# Minibinder mutations against Arabidopsis SKP1-like protein 1A

SKP1-like protein 1A of Arabidopsis thaliana is an adaptor that links F-box proteins to SCF ubiquitin ligases.

Target sequence: MSAKKIVLKSSDGESFEVEEAVALESQTIAHMVEDDCVDNGVPLPNVTSKILAKVIEYCKRHVEAAASKAEAVEGAATSDDDLKAWDADFMKIDQATLFELILAANYLNIKNLLDLTCQTVADMIKGKTPEEIRTTFNIKNDFTPEEEEEVRRENQWAFE

The site lies on the target's C-terminal helices and their connecting loops, between F99 and F159, and mixes hydrophobic, polar and charged side chains. The binder is a helical miniprotein of 65 residues.

Starting sequence: PPRFDGLSPSEQDVMMFLMYLEILIDNRNKELTDIFIAGISLIIPNESPRLKKKFKKLKKKYKNQ

Co-folded model of the target and the binder:
């Protein structure tokens, strides 16, 4: 039995044919498919083809992992570790792509991808000095030393 | 994105973090929300009233959850 195919159309005009299960990892796409208003593909006006390809790659891997687990497969704990390693490797991308993936994951309502991408940015922030964060994200510092101290004191609760 | 009109390049970067913060608050992700608040507070430009106003609103929204 062939799985149903869904055509996704990126903002820059590329079409991607995917298994329905892959498309349904997105609650946004699932809603469009449920309304049966996608005879000529699902238009995704806020997602470029470059980013949509990354989203599809993520969703395919996770659908594959879920299917293996649902068949009561031996070694399920090992399979979870493999998926976590795959996710870590998947996040070895440049910052521009990472930021676009966050926006795409939010638009497409793919909670696991959103959590993964935001956690990756959080890890780049956690435990760093202000100067390290500014260097990592190329952000100009316009605070005086006195203003920097005040900001630190006002937000001390967040640094625990 | 249109909400970035009138922002310098460095202000645009911080606005992106504020958008991520709002997403995290809406999704009830407490741990990541705390991390993003800490990070944004360290890097938000002093001379950016729009960004500071947005950050204050988001912190209030989070506190009231």
């Amino acid at each position: 039995m062939s799985a149903k195919k869904i055509v996704l159309k990126s903002s820059d005009g590329e079409s991607f044919e995917v298994e329905e299960a892959v498309a349904l990892e997105s609650q946004t796409i699932a809603h469009m498919v449920e309304d049966d208003c996608v005879d000529n593909g699902v238009p995704l006006p806020n997602v470029t083809s470059k980013i949509l390809a990354k989203v599809i790659e993520y969703c395919k891997r996770h659908v594959e992992a879920a299917a293996s687990k649902a068949e009561a497969v031996e070694g399920a704990a090992t399979s979870d570790d493999d998926l976590k390693a795959w996710d870590a490797d998947f996040m070895k991308i440049d910052q521009a792509t990472l930021f676009e993936l966050i926006l795409a994951a939010n638009y497409l309502n793919i909670k696991n991808l959103l959590d993964l991408t935001c956690q990756t940015v959080a890890d780049m922030i956690k435990g760093k000095t202000p100067e390290e964060i500014r260097t990592t994200f190329n952000i100009k510092n316009d605070f005086t030393p006195e203003e920097e101290e005040e900001v630190r004191r006002e937000n001390q609760w967040a640094f625990e | 994105p249109p909400r970035f009109d009138g922002l310098s390049p460095s202000e645009q970067d911080v606005m992106m973090f504020l958008m991520y913060l709002e997403i995290l608050i809406d999704n009830r992700n407490k741990e990541l929300t705390d991390i993003f608040i800490a990070g944004i507070s360290l890097i938000i430009p002093n001379e950016s009233p729009r960004l500071k106003k947005k950050f204050k609103k988001l912190k209030k929204k989070y506190k009231n959850q």

All structures and changes in binding described here are computational predictions, unconfirmed by experiment. Each mutant is made from and compared with the current lead, initially the starting design. All mutations are in the binder.

## F17M/I23T

Predicted affinity is essentially unchanged. Helix 1 trades an aromatic ring for a flexible methionine and an isoleucine for a small polar threonine. Neither this mutant nor the starting design can be placed reliably on the target, so contacts cannot be compared.

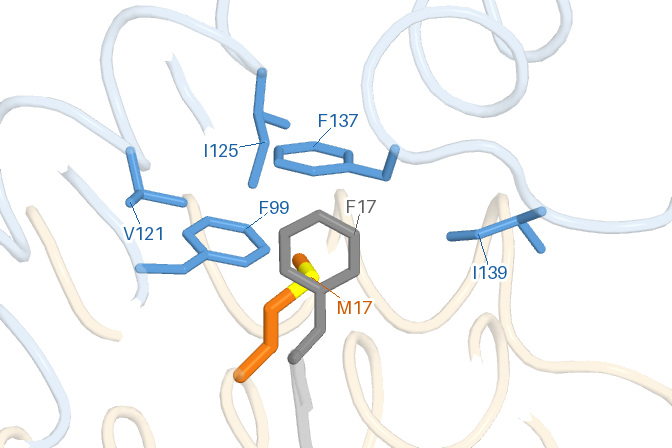
F17M near target F99, V121 and F137, with the old side chain in gray, the new one in orange and target residues in blue. These views use one predicted model apiece and draw its polar contacts as dashes; the text follows the consensus of the predictions, so the two can differ.

## N29K/N46Y

This pair gives a predicted loss. It adds a positive charge to a loop and a bulky ring to helix 2, but without a dependable model of the complex the cause is unknown.

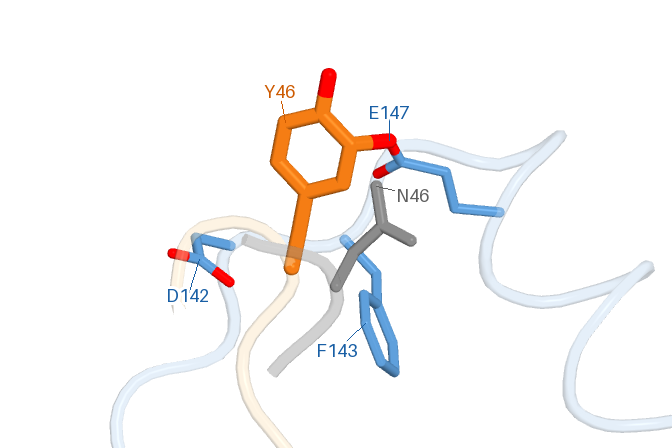
N46Y with target D142, F143 and E147.

## I35K/N46F

Predicted binding stays about level. On helix 2, one hydrophobic position becomes cationic and one polar position aromatic, and the binding mode remains unresolved.

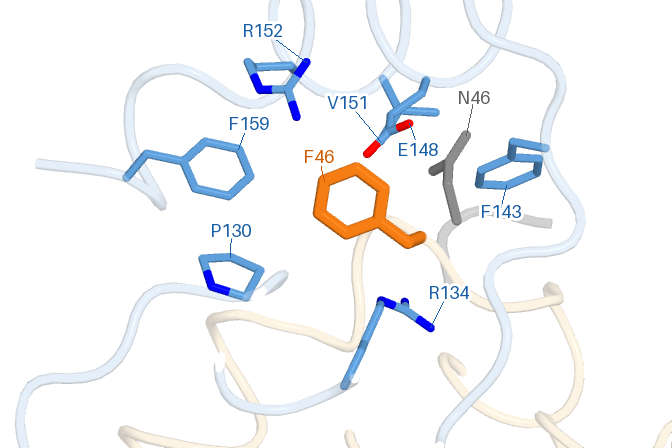
N46F near target R134, F143 and V151, with the old binder overlaid on the new pose.

## F36M/N46S

Predicted affinity probably decreases. Both helix 2 side chains shrink. Removing the ring at 36 may cost hydrophobic surface, though there are no trustworthy contacts to support this.

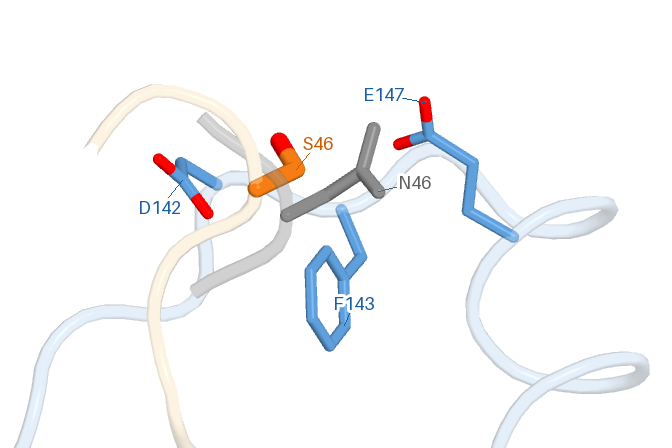
N46S beside target D142, F143 and E147.

## V14W/I23T

The result is a predicted loss. I23T also appeared in a neutral pair, which casts suspicion on the bulky tryptophan, but the placement is again too uncertain to tell.

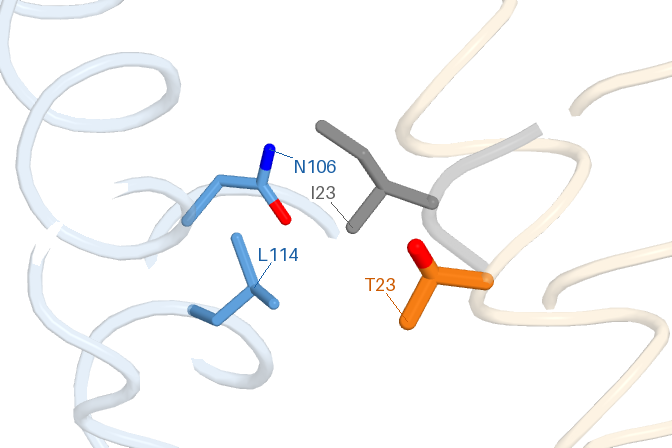
I23T with target N106 and L114.

## I23S/L42F

No appreciable change is predicted. Helix 1 loses hydrophobic bulk and helix 2 gains a ring, and the binder still lacks a well-defined position.

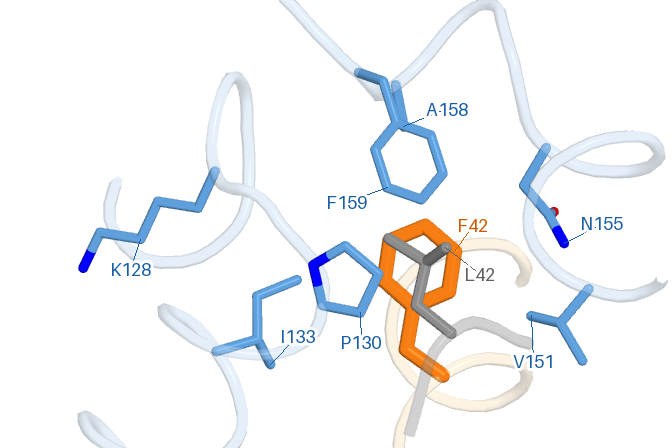
L42F among target P130, I133, N155 and F159.

## I35D/N46T

Predicted affinity increases greatly, and this mutant becomes the current lead. The complex can now be modelled with confidence: binder T46 rests against target F143, while binder D35 only grazes target A158.

Neither mutation is tested alone, and these sparse contacts do not explain so large a gain. Aspartate may suit the basic stretch around target K126, which would fit the lack of benefit from the mutant carrying I35K.

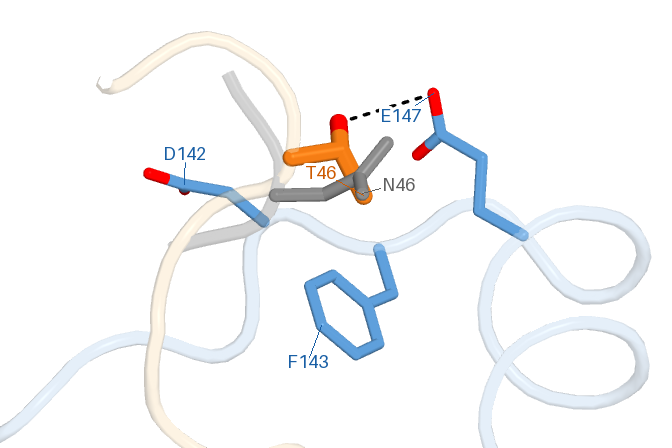
N46T with target D142, F143 and E147.

## M16R/M19K

Predicted affinity holds steady, and the lead is kept. Both new helix 1 side chains lie against target F99 as the methionines did, although position 19 loses target L103. The long aliphatic stems of arginine and lysine may be adequate substitutes for methionine here.

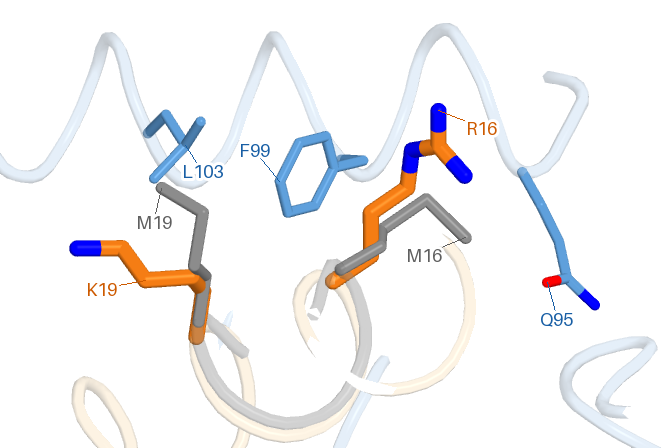
M16R and M19K with target Q95, F99 and L103.

## D13I/L24M

A large predicted loss follows. On helix 1, position 13 moves from target N138 and I139 to F137 and I139, while position 24 keeps target C118 but loses V121. The whole binder shifts, and its R3 gives up a salt bridge to target E100. Either new shape could be unseating the helix.

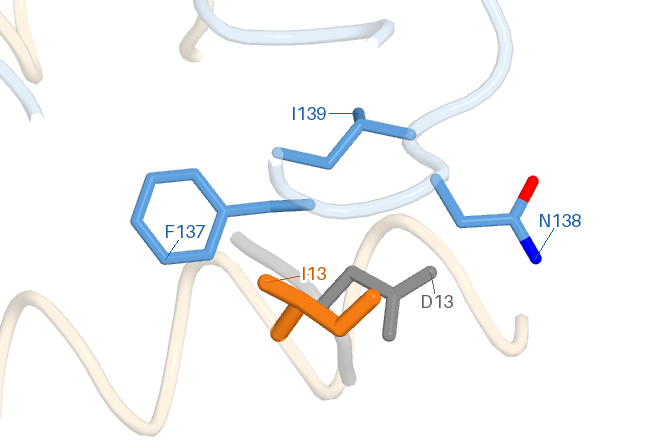
D13I beside target F137, N138 and I139.

## D13P/Y20I

This pair brings a large predicted gain, and both mutations are carried forward. Binder Y20 hydrogen-bonded to the backbone of target Q95 and F99 and touched F99, I102, V121 and F137. I20 keeps only the hydrophobic contacts with F99, I102 and V121, suggesting that a compact aliphatic group fits this patch well enough to forgo the hydrogen bonds.

Binder P13 retains target I139 and drops N138. It removes a charge beside a hydrophobic residue and sits early in helix 1, where proline tends to be less disruptive. The two contributions cannot be separated.

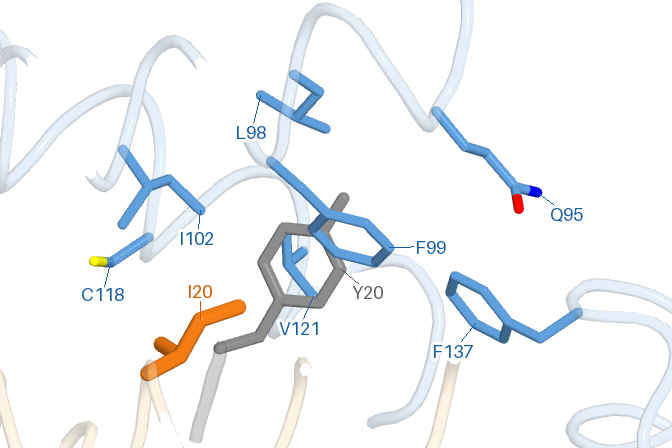
Y20I among target Q95, F99, I102, V121 and F137.

## F17L/T46N

Predicted affinity increases slightly, making this the current lead. Binder F17 reached target F99, V121 and F137, whereas the smaller L17 meets only F137. Position 46 returns to asparagine, exchanging contacts with target F143 and E147 for glancing ones around F143.

The gain may arise elsewhere, as binder R3 now touches target L103 and binder K52 hydrogen-bonds to target N155. Threonine at 46 is evidently dispensable in this background, which hints that D35 mattered in the earlier pair.

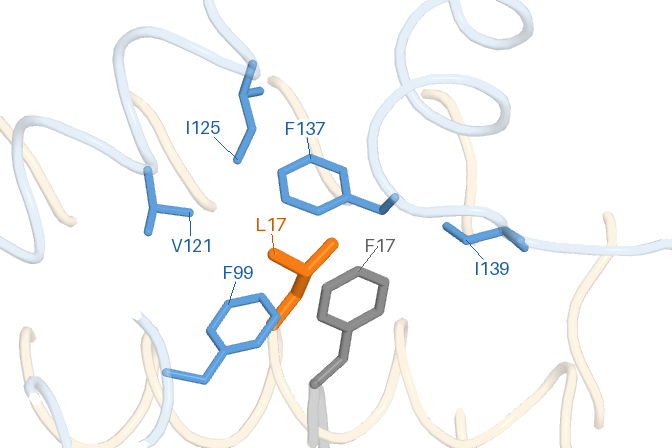
F17L with target F99, V121 and F137.

## N46S/R50E

The prediction is about the same as for the lead. Binder S46 makes firmer contact with target F143 than asparagine did, and position 50 on helix 3 has no lasting partner with either charge. The recently gained R3 and K52 contacts disappear, so they may contribute little.

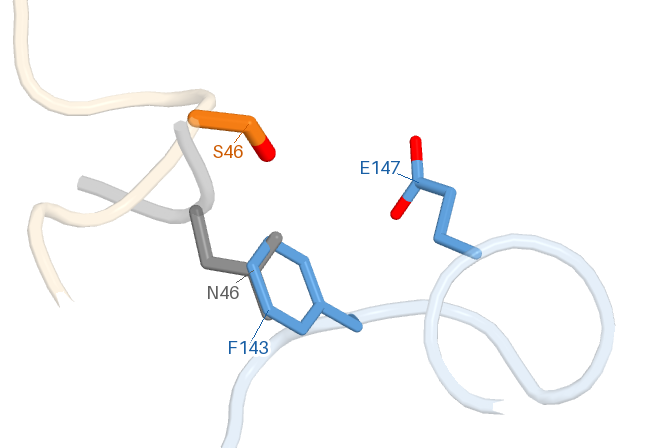
N46S near target F143 and E147, with the old binder overlaid on the new pose.

## V14H/M16Y

Predicted affinity decreases sharply. Binder Y16 keeps target F99 and adds L103 and a hydrogen bond to E100, but the more polar H14 only brushes target I139, where valine sat closely. The binder shifts, breaking the hydrogen bond from its N27 to target N106 and separating its F36 from target A122. Extra local contacts apparently do not make up for a displaced interface.

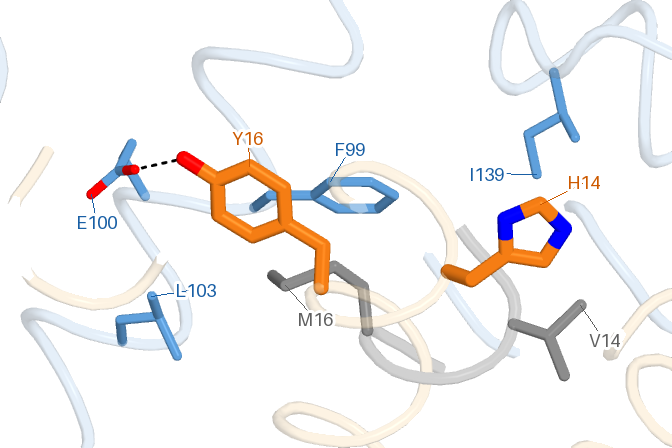
V14H and M16Y with target F99, E100, L103 and I139.

## R3E/I23Q

The predicted loss is large. In the binder's N-terminal loop, R3 paired with target E100 and touched L103. E3 holds neither, plausibly because like charges repel. Binder Q23 gains target L103 and a hydrogen bond to N106, but abandons isoleucine's contact with L114, and binder N27 loses its own bond to that asparagine. Either mutation, or both, could be responsible.

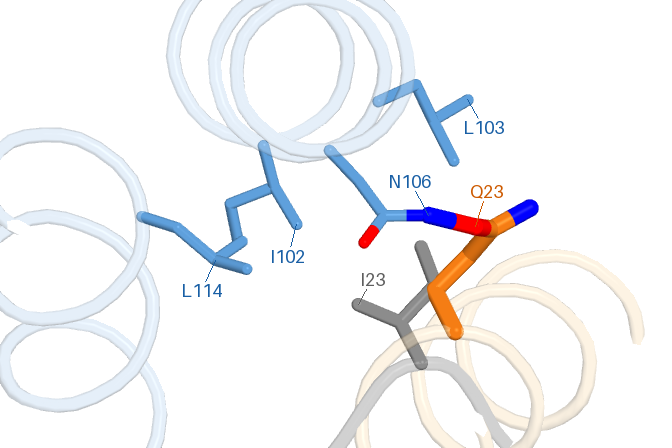
I23Q among target I102, L103, N106 and L114.

## D35E/F36W

These conservative changes produce a large predicted loss. Binder D35 forms a salt bridge with target K126 in the lead, and E35 preserves it. Binder W36 keeps phenylalanine's contacts with target V121, A122 and I125 and also reaches F137.

On helix 1, however, binder P13 parts from target I139 and binder I23 from target L114. The added bulk on helix 2 may disturb how both helices sit.

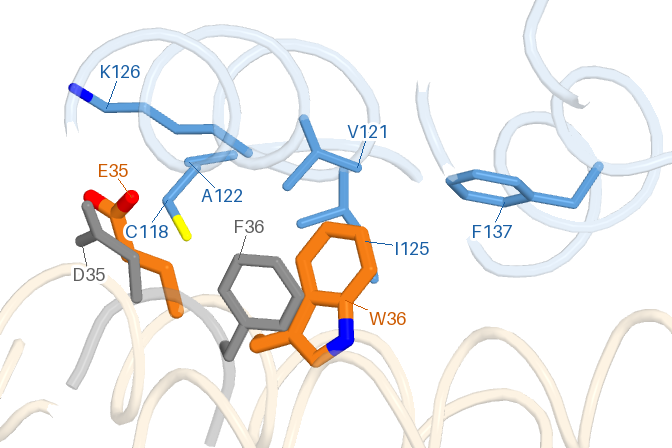
D35E and F36W with target V121, A122, I125, K126 and F137.

## P9R/N46V

Predicted affinity hardly moves, so neither mutation is kept. Both positions had only marginal contacts. Binder R9 now forms a salt bridge with target D142, and binder V46 meets target A158 and F159. These additions may be offset by binder E47 approaching the like-charged target E154 and by binder V14 losing target I139.

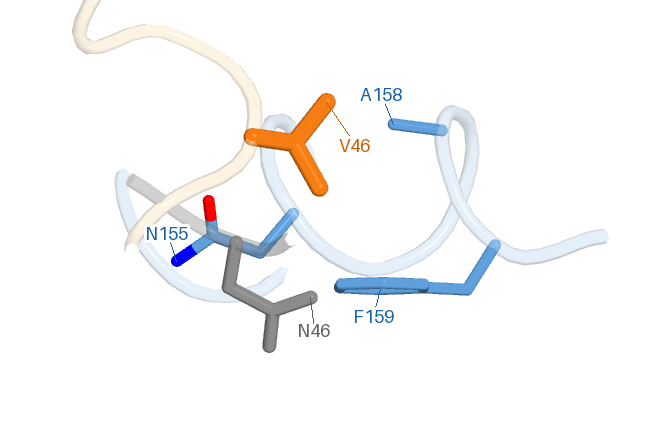
N46V near target N155, A158 and F159, with the old binder overlaid on the new pose.

## S8N/S10R

Neither a clear gain nor a loss is predicted. The two serines at the start of helix 1 hydrogen-bonded to target D142. Those bonds vanish, although binder R10 still lies along target K140 and D142. New contacts, such as binder L17 with target I125, may compensate, or the bonds may be worth little in competition with water.

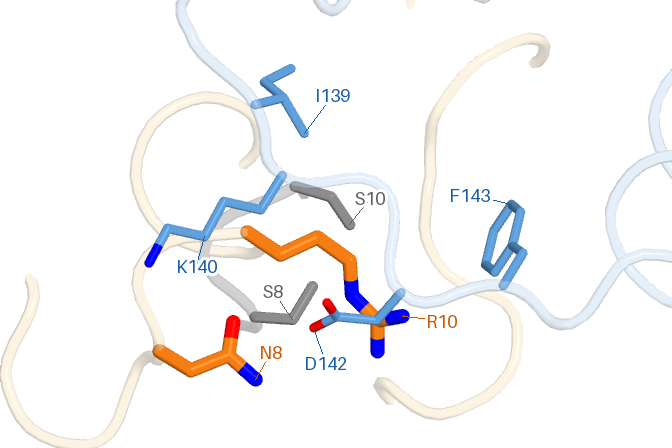
S8N and S10R with target I139, K140, D142 and F143.

## D13P/F17L/Y20I/I35D

The best design overall is the lead established by F17L/T46N. It differs from the start at four positions, with a large predicted gain in affinity and a confidently modelled interface.

Final sequence: PPRFDGLSPSEQPVMMLLMILEILIDNRNKELTDDFIAGISLIIPNESPRLKKKFKKLKKKYKNQ

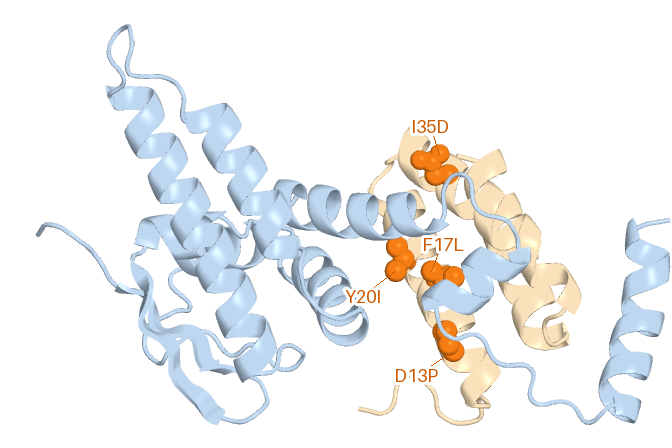
The final complex, with the target in pale blue, the binder in pale orange and side chains that differ from the start as orange spheres.

## What the predictions favor

The predictions favor a hydrophobic face of moderately sized side chains across two helices. On binder helix 1, I20 covers target F99, I102 and V121; P13, V14 and L17 cover target F137 and I139; and I23 and L24 meet target L114 and C118. On binder helix 2, F36 lies against target V121, A122 and I125, and I43 against target P130 and I133.

Around this core, the models favor complementary polar groups: arginine at binder position 3 for target E100, aspartate at 35 for target K126, and asparagine at 27 for target N106. Binder positions 8, 9, 10, 19, 46 and 50 appear more tolerant, and 16 accepts arginine.

The changes to avoid are inferred from paired mutations. They include charge reversal at 3, polar replacements at 14 or 23, larger side chains at 35 and 36 together, tyrosine at 16, and D13I/L24M. Added contacts at one position are a poor guide to predicted affinity when the rest of the interface loosens.